# Designing an antibody Fv against a bacterial TfoX N-terminal domain-containing protein

Our target is a bacterial TfoX N-terminal domain-containing protein: MTDPYASVKAHFEDVEGVIVNAGRGAQGLKVGKKMFAMFYKGDLLLTLPEARVEALIAAGRGLPFDPGTGKVMKNRVLIPASKKRTWIKLCEEAAEAAG

We start from this antibody Fv: VH: DVQLQESGPSLVKPSQTLSLTCSVTGDSITRRIWSWIRKFPGNRLEYMGYVGYSGRTFYNPSLKSRISITRDTSKNQYYLDLNSVTTEDTATYYCANNPLEYWGQGTLVTVSA VL: DIVLTQSPATLSVTPGNSVSLSCRASQSVDEYLHWYQQKSHESPRLLIKYASESVSGIPSRFSGSGSGTDFTLSINSVETEDFGMYFCQQSETPLLTFGGGTKLEIK

In silico complex, binder last:
Amino acid sequence: MTDPYASVKAHFEDVEGVIVNAGRGAQGLKVGKKMFAMFYKGDLLLTLPEARVEALIAAGRGLPFDPGTGKVMKNRVLIPASKKRTWIKLCEEAAEAAG
Amino acid sequence: DVQLQESGPSLVKPSQTLSLTCSVTGDSITRRIWSWIRKFPGNRLEYMGYVGYSGRTFYNPSLKSRISITRDTSKNQYYLDLNSVTTEDTATYYCANNPLEYWGQGTLVTVSA
Amino acid sequence: DIVLTQSPATLSVTPGNSVSLSCRASQSVDEYLHWYQQKSHESPRLLIKYASESVSGIPSRFSGSGSGTDFTLSINSVETEDFGMYFCQQSETPLLTFGGGTKLEIK
Repeated sequence: MTDPYASVKAHFEDVEGVIVNAGRGAQGLKVGKKMFAMFYKGDLLLTLPEARVEALIAAGRGLPFDPGTGKVMKNRVLIPASKKRTWIKLCEEAAEAAG
Repeated sequence: DVQLQESGPSLVKPSQTLSLTCSVTGDSITRRIWSWIRKFPGNRLEYMGYVGYSGRTFYNPSLKSRISITRDTSKNQYYLDLNSVTTEDTATYYCANNPLEYWGQGTLVTVSA
Repeated sequence: DIVLTQSPATLSVTPGNSVSLSCRASQSVDEYLHWYQQKSHESPRLLIKYASESVSGIPSRFSGSGSGTDFTLSINSVETEDFGMYFCQQSETPLLTFGGGTKLEIK
């Protein structure tokens, strides 16, 4: 079985201040207690400032995220697995915004 | 399917405000990001800006002092206001969603004394 | 601004032949390059998204390739309905920009 997040996890294992969360519950990347990237159903869910989220979606670089409420979350953007090559750079941006 | 329809005046005098409406059917305007694009004589396309989910806007820096994009979610419409127009603003104006997939038919606006 | 340069400006082709249209970006836009067709008195029609992804309802004779700064739209076995303007458009930045277009005309 291939882990779609293996390269992202490997990249951040040696990055000071970033915690690769592999325990129970939501999986992802944290700065302190703040999860800035969530491993979501084979895609990558990022926490970023609202203006940055809208810019990424407007450019077609990410998708709006609705957790099933009928309402788009303004500070979340979903980066599909088909755009996986962009994940590491976007995670670095999200880590910086979290810190 | 999402459909967009531009409406507004076809002739505007210099120094006035160009005001256009885009009517959207087939989806709520709160679920997408909506933009305006114009095509000048000679086939040059210019992206003008968008209005996002919360009503937040992005504007082309070349237009920043003259442009306003707003929406009315109860009417499922969004709007373009372009102030202080000159003859160089003569163009076909399109509304579209972002990413640019669905386009209106376009409306020619002529700026002339 | 990211400048997109399309070549050639005009391309004359006999129906049944294949053609390639070029779009070059002034800096990398990764895969965020899209192709549109615009016929006279019509709105732009999305043909190819993200450099090479097909769009529902677009004939399979249209295909795209490239990444970074050099992109190609290919039309295999051109049909008379294909003539018109073709534009590339980048979405790497919030300020979307378009190429100057290629006019495809029937020889």

The site centers on a helical stretch of the target, from Glu50 to Ala59, and the following loop residues Gly60 and Arg61. The heavy chain covers much of the helix and reaches target Val72 and Lys74. The light chain meets the helix's end and target Lys83 and Arg85. Numbering is sequential along each chain, rather than by an antibody convention.

All structures and binding effects here are model predictions, and experiments might show something different. We compare each design with the baseline, the best design so far.

1. We begin with light-chain E31D, in CDR-L1, where Glu31 forms salt bridges with target Lys83 and Arg85. The mutation is predicted to be neutral, so we keep glutamate. Aspartate makes the same bridges, suggesting that a shorter acid reaches far enough.

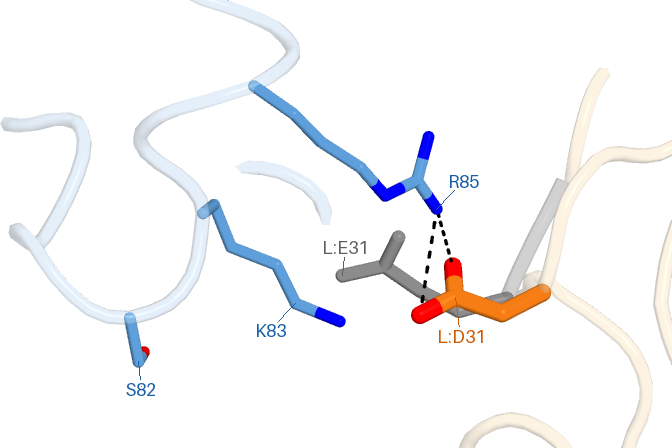
Light-chain E31D is shown with the old side chain in gray, the new one in orange, and target Ser82, Lys83 and Arg85 in blue. Dashes in these pictures mark polar contacts in a single prediction; a bond that most other predictions lack is treated as absent in the text.

2. Next is heavy-chain P99M, in CDR-H3, where Pro99 rests against target Gly60. The calculation disfavors it, and the baseline stands. The model cannot place this variant reliably, so we can only suspect that methionine is too long for the space.

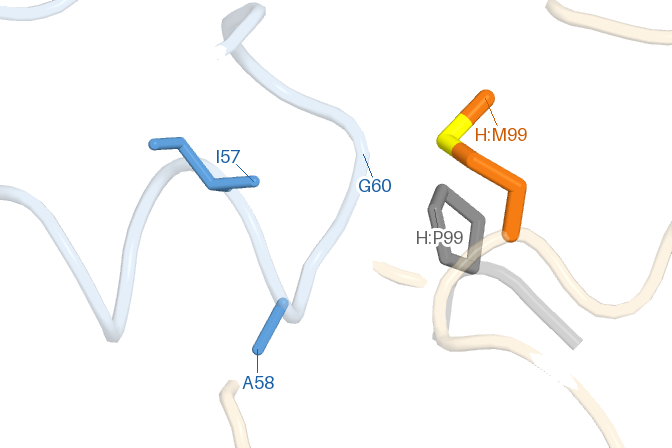
Heavy-chain P99M appears beside target Ile57, Ala58 and Gly60.

3. Heavy-chain P99V replaces that same proline, next to target Gly60, with a compact, branched residue. It is predicted to be deleterious and is dropped. Again the binding geometry is uncertain, though valine's branches may crowd the target backbone.

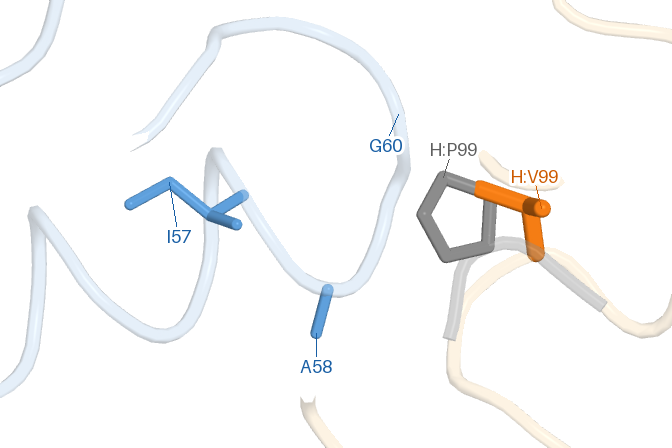
Here is heavy-chain P99V with target Ile57, Ala58 and Gly60.

4. In CDR-L3, light-chain S91E changes a serine that touches target Ala59 and hydrogen-bonds to its backbone. This design is disfavored by the calculation, so serine stays. We have no dependable structure, but a larger, charged group plausibly fits poorly against the end of the helix.

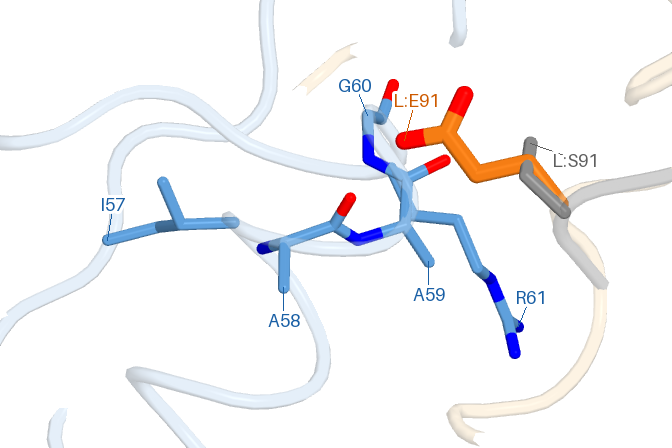
Light-chain S91E is laid onto the baseline's pose, with target Ile57 through Arg61.

5. Now consider heavy-chain Y53A, in CDR-H2. Tyr53 lies against target Glu54, Ile57 and Val72, and its backbone hydrogen-bonds to Glu54. The predicted effect is deleterious, and we retain tyrosine. The new contacts are uncertain, but alanine presumably cannot cover the surface that the ring does.

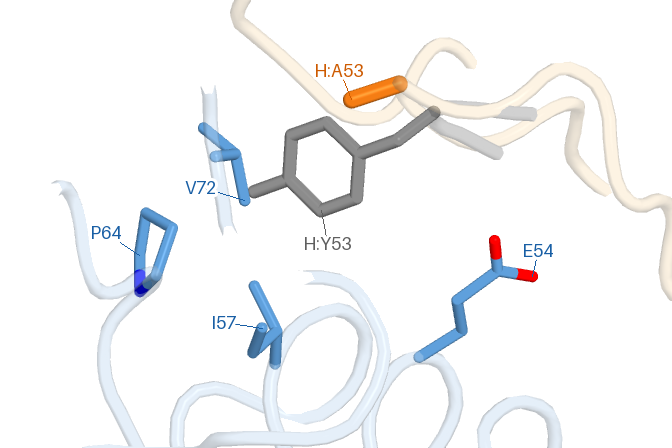
Heavy-chain Y53A is overlaid on the baseline's pose near target Glu54, Ile57, Pro64 and Val72.

6. Heavy-chain Y53G removes that side chain altogether from target Glu54, Ile57 and Val72. The calculation disfavors this, leaving the baseline unchanged. No trustworthy arrangement emerges; lost packing and a looser loop are both possible causes.

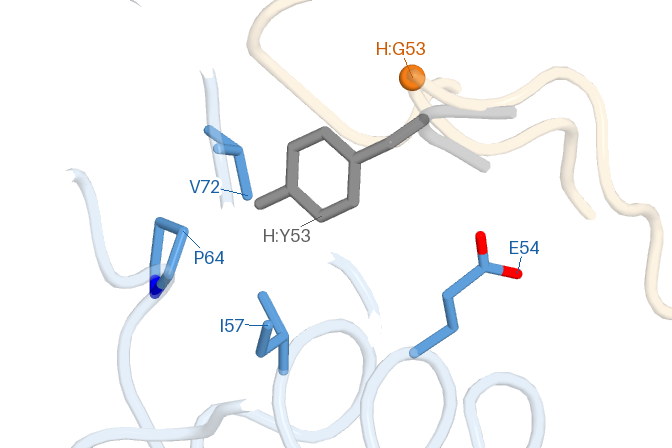
Heavy-chain Y53G is placed on the baseline's pose beside target Glu54, Ile57, Pro64 and Val72.

7. With heavy-chain P99G, we exchange the rigid proline against target Gly60 for flexible glycine. The mutation is predicted to be beneficial, and this becomes our baseline. Gly99 makes a backbone-to-backbone hydrogen bond with target Ala58. Glycine has the amide hydrogen that proline lacks, but so do methionine and valine, so its small size or flexibility probably matters too. Elsewhere, heavy-chain Arg31 gains contact with target Val72, while heavy-chain Tyr50 meets target Glu54 and hydrogen-bonds to the Ala55 backbone. In exchange, heavy-chain Ser54 and Asn98 lose their hydrogen bonds to target Glu54 and Ala58, respectively, and light-chain Glu31 loses its bridge to target Lys83.

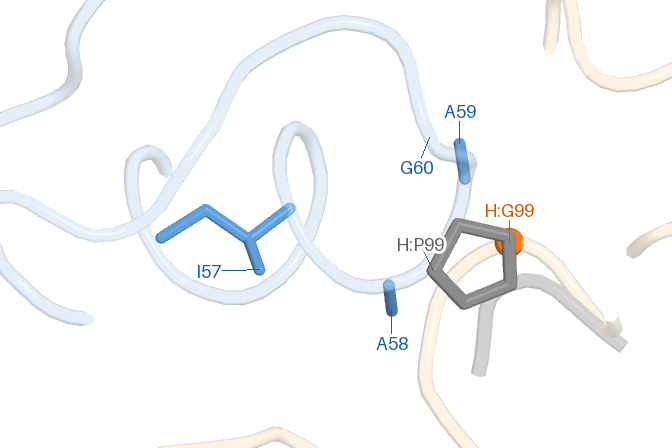
Heavy-chain P99G is shown with target Ile57, Ala58, Ala59 and Gly60.

8. Heavy-chain Y50R, in CDR-H2, replaces the tyrosine that now covers target Glu54, Ala55 and Ala58 and bonds to the Ala55 backbone. It is strongly disfavored by the calculation, and we discard it. The model settles on no reliable complex. Despite the acid nearby, this alanine-rich surface probably suits a ring better than a flexible, charged chain.

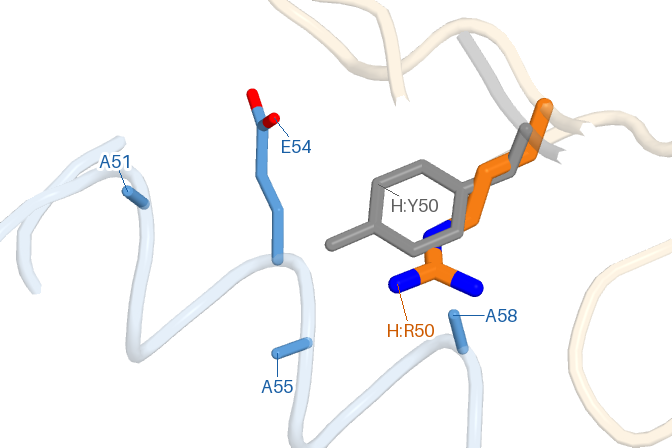
Target Ala51, Glu54, Ala55 and Ala58 accompany heavy-chain Y50R.

9. Light-chain E92L alters a CDR-L3 glutamate whose backbone hydrogen-bonds to target Arg61. The calculation favors it, and we carry it forward. Leucine keeps that bond, as we might expect of a backbone interaction, while heavy-chain Arg31 loses contact with target Val72. These contacts do not explain the gain.

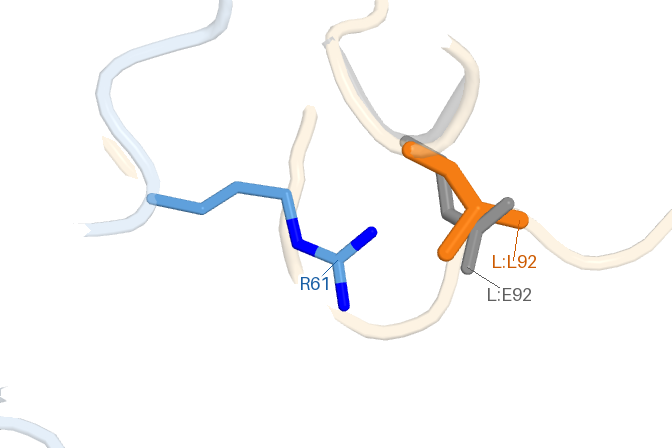
Light-chain E92L is drawn next to target Arg61.

10. We turn to heavy-chain Y53L. In this baseline, Tyr53 touches target Glu54, Ile57, Val72 and Lys74 and retains its backbone bond. Leucine is predicted to be deleterious and is not kept. The backbone bond and the contacts with Val72 and Lys74 survive, but packing against Glu54 and Ile57 disappears. Heavy-chain Ser54 switches its hydrogen bond from target Lys74 to Glu54 while resting against Lys74, and heavy-chain Arg31 regains target Val72. Apparently these adjustments cannot replace the ring's coverage of the helix.

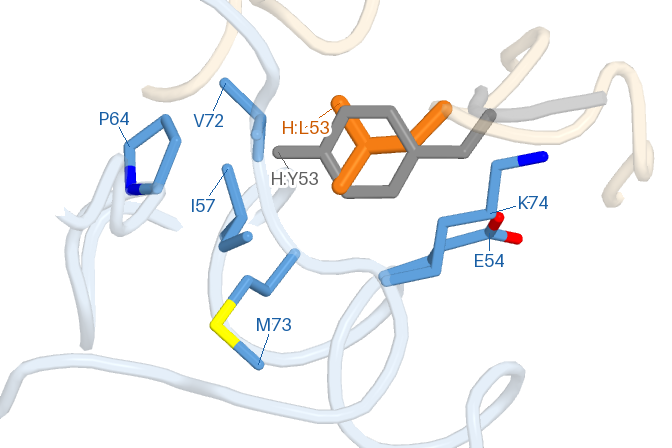
Heavy-chain Y53L appears among target Glu54, Ile57, Pro64, Val72, Met73 and Lys74.

11. Heavy-chain I33V shortens a CDR-H1 side chain seated on target Glu54, Ile57 and Ala58. The design is disfavored by the calculation, so isoleucine remains. Valine touches the same residues, perhaps less snugly, and the hydrogen bond from heavy-chain Ser54 to target Lys74 is lost. Either could contribute.

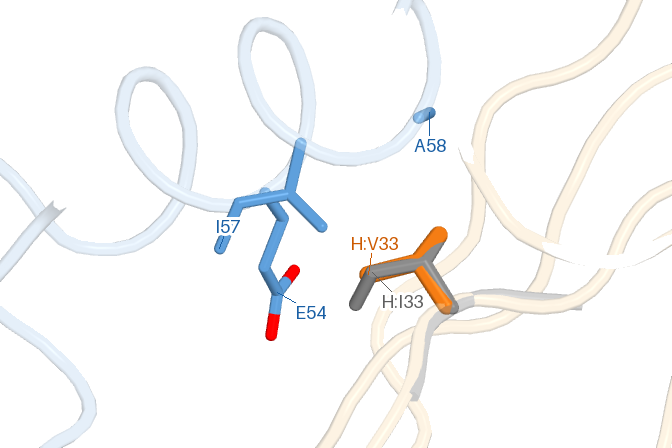
Here is heavy-chain I33V with target Glu54, Ile57 and Ala58.

12. Light-chain P94A changes a CDR-L3 proline in contact with target Ala55. The prediction is neutral, and the baseline holds. Alanine only grazes Ala55, which suggests that this contact contributes little.

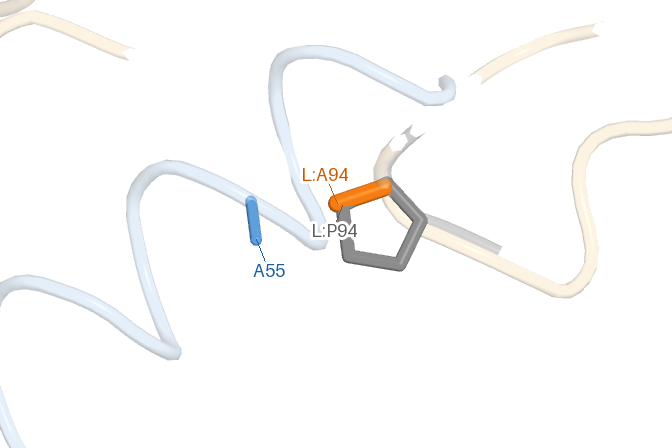
Light-chain P94A is shown beside target Ala55.

13. Heavy-chain Y53W puts a larger ring where tyrosine meets target Glu54, Ile57, Val72 and Lys74. This is predicted to be deleterious, so we keep tyrosine. Tryptophan retains those neighbors and adds target Val53 and Pro64. However, the backbone bond to Glu54 goes, as does the bond from heavy-chain Ser54 to Lys74. The extra bulk may displace the loop from its hydrogen-bonding position.

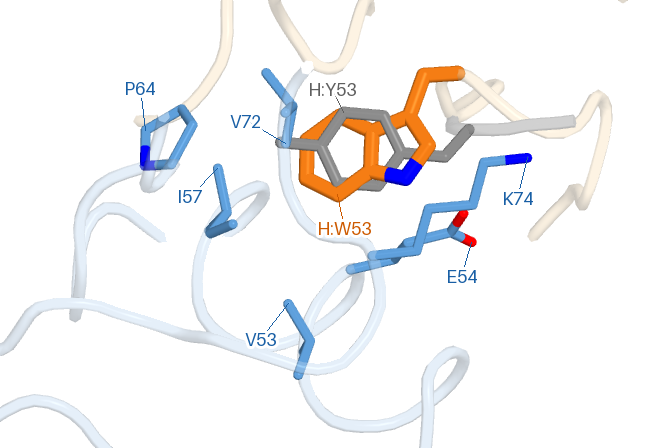
Heavy-chain Y53W is drawn with target Val53, Glu54, Ile57, Pro64, Val72 and Lys74.

14. In CDR-L1, light-chain Y32D substitutes an acid for the tyrosine lying against target Arg61 and Thr86. The calculation disfavors it heavily, and it is set aside. Aspartate scarcely reaches Arg61, and heavy-chain Tyr50 loses its bond to the target Ala55 backbone. An opposite charge seems a poor substitute for a ring that can lie along the arginine.

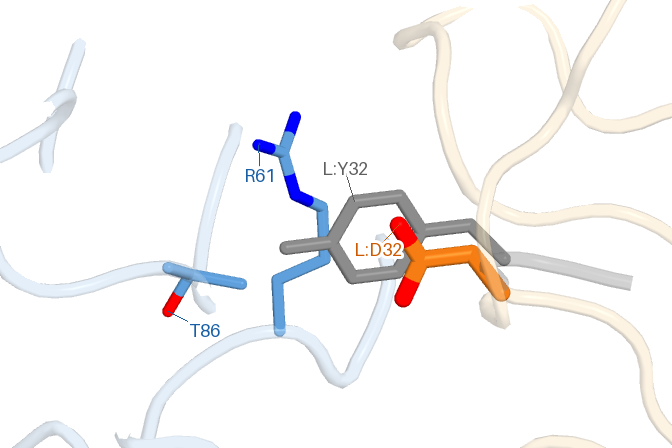
Target Arg61 and Thr86 are shown with light-chain Y32D.

15. Light-chain S91G removes the serine side chain, which in this baseline touches target Ala59 without its initial hydrogen bond. The mutation is predicted to be strongly beneficial and joins the baseline. Glycine itself only brushes target Ala59 and Arg61. Heavy-chain Arg31 and light-chain Tyr50 gain packing against target Val72 and Gly60, respectively, while light-chain Tyr32 leaves target Thr86. Extra room or backbone freedom may let the surrounding loops settle, which would also fit the result with glutamate.

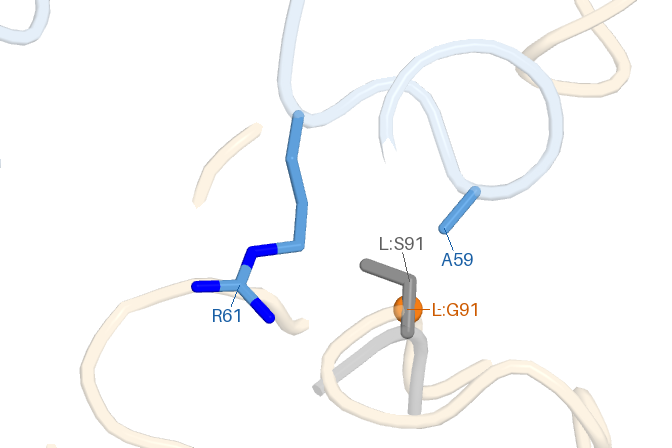
Light-chain S91G appears with target Ala59 and Arg61.

16. Light-chain P94E introduces a charge where proline now makes only glancing contact with target Ala55. The calculation is essentially indifferent, so proline stays. Glutamate rests against Ala55, but heavy-chain Tyr50 loses its packing and hydrogen bond there, and light-chain Tyr50 loses its packing against target Gly60. The gain and losses may cancel.

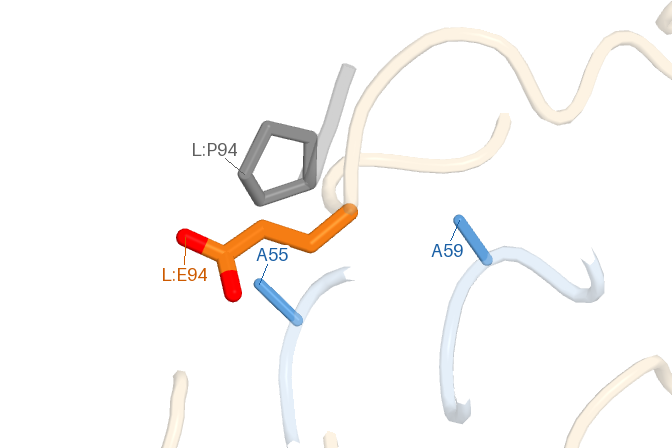
Light-chain P94E is drawn beside target Ala55 and Ala59.

Design 15 is our best overall, combining heavy-chain P99G with light-chain S91G and E92L. The calculation strongly favors it over the start and models its interface with confidence.

Its sequence is: VH: DVQLQESGPSLVKPSQTLSLTCSVTGDSITRRIWSWIRKFPGNRLEYMGYVGYSGRTFYNPSLKSRISITRDTSKNQYYLDLNSVTTEDTATYYCANNGLEYWGQGTLVTVSA VL: DIVLTQSPATLSVTPGNSVSLSCRASQSVDEYLHWYQQKSHESPRLLIKYASESVSGIPSRFSGSGSGTDFTLSINSVETEDFGMYFCQQGLTPLLTFGGGTKLEIK

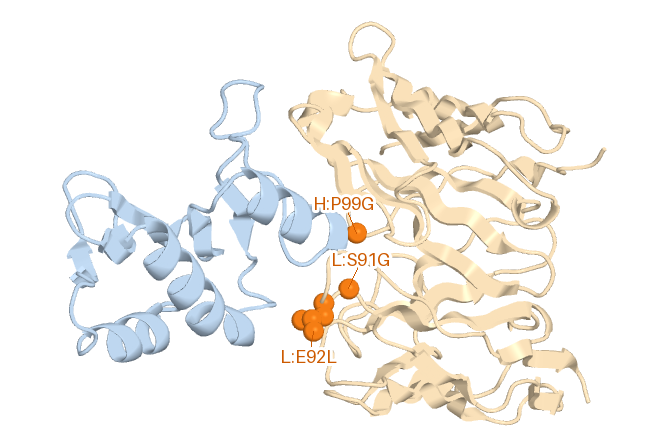
The whole final complex shows the target in pale blue, the binder in pale orange, and side chains that differ from the start as orange spheres.

So what does this target want? Along its helix, the predictions favor closely fitted hydrophobic and aromatic side chains: heavy-chain Ile33, Tyr50 and Tyr53. They also favor the ring of light-chain Tyr32 against target Arg61. Where the helix ends, they prefer glycine at heavy-chain 99 and light-chain 91, probably to allow a close approach. Leucine is preferred to glutamate at light-chain 92, for unclear reasons.

Around this core, modelled salt bridges join heavy-chain Arg56 to target Glu50 and Glu54, heavy-chain Arg31 to target Asp66, and light-chain Glu31 and Glu53 to target Arg85 and Lys83, respectively. No design tests removing those charges. Light-chain 31 tolerates either acid, and light-chain 94 accepts alanine or glutamate.

The predictions argue against larger residues at the glycine positions, trimming heavy-chain Ile33, making heavy-chain Tyr53 smaller or larger, and above all trading heavy-chain Tyr50 for arginine or light-chain Tyr32 for aspartate.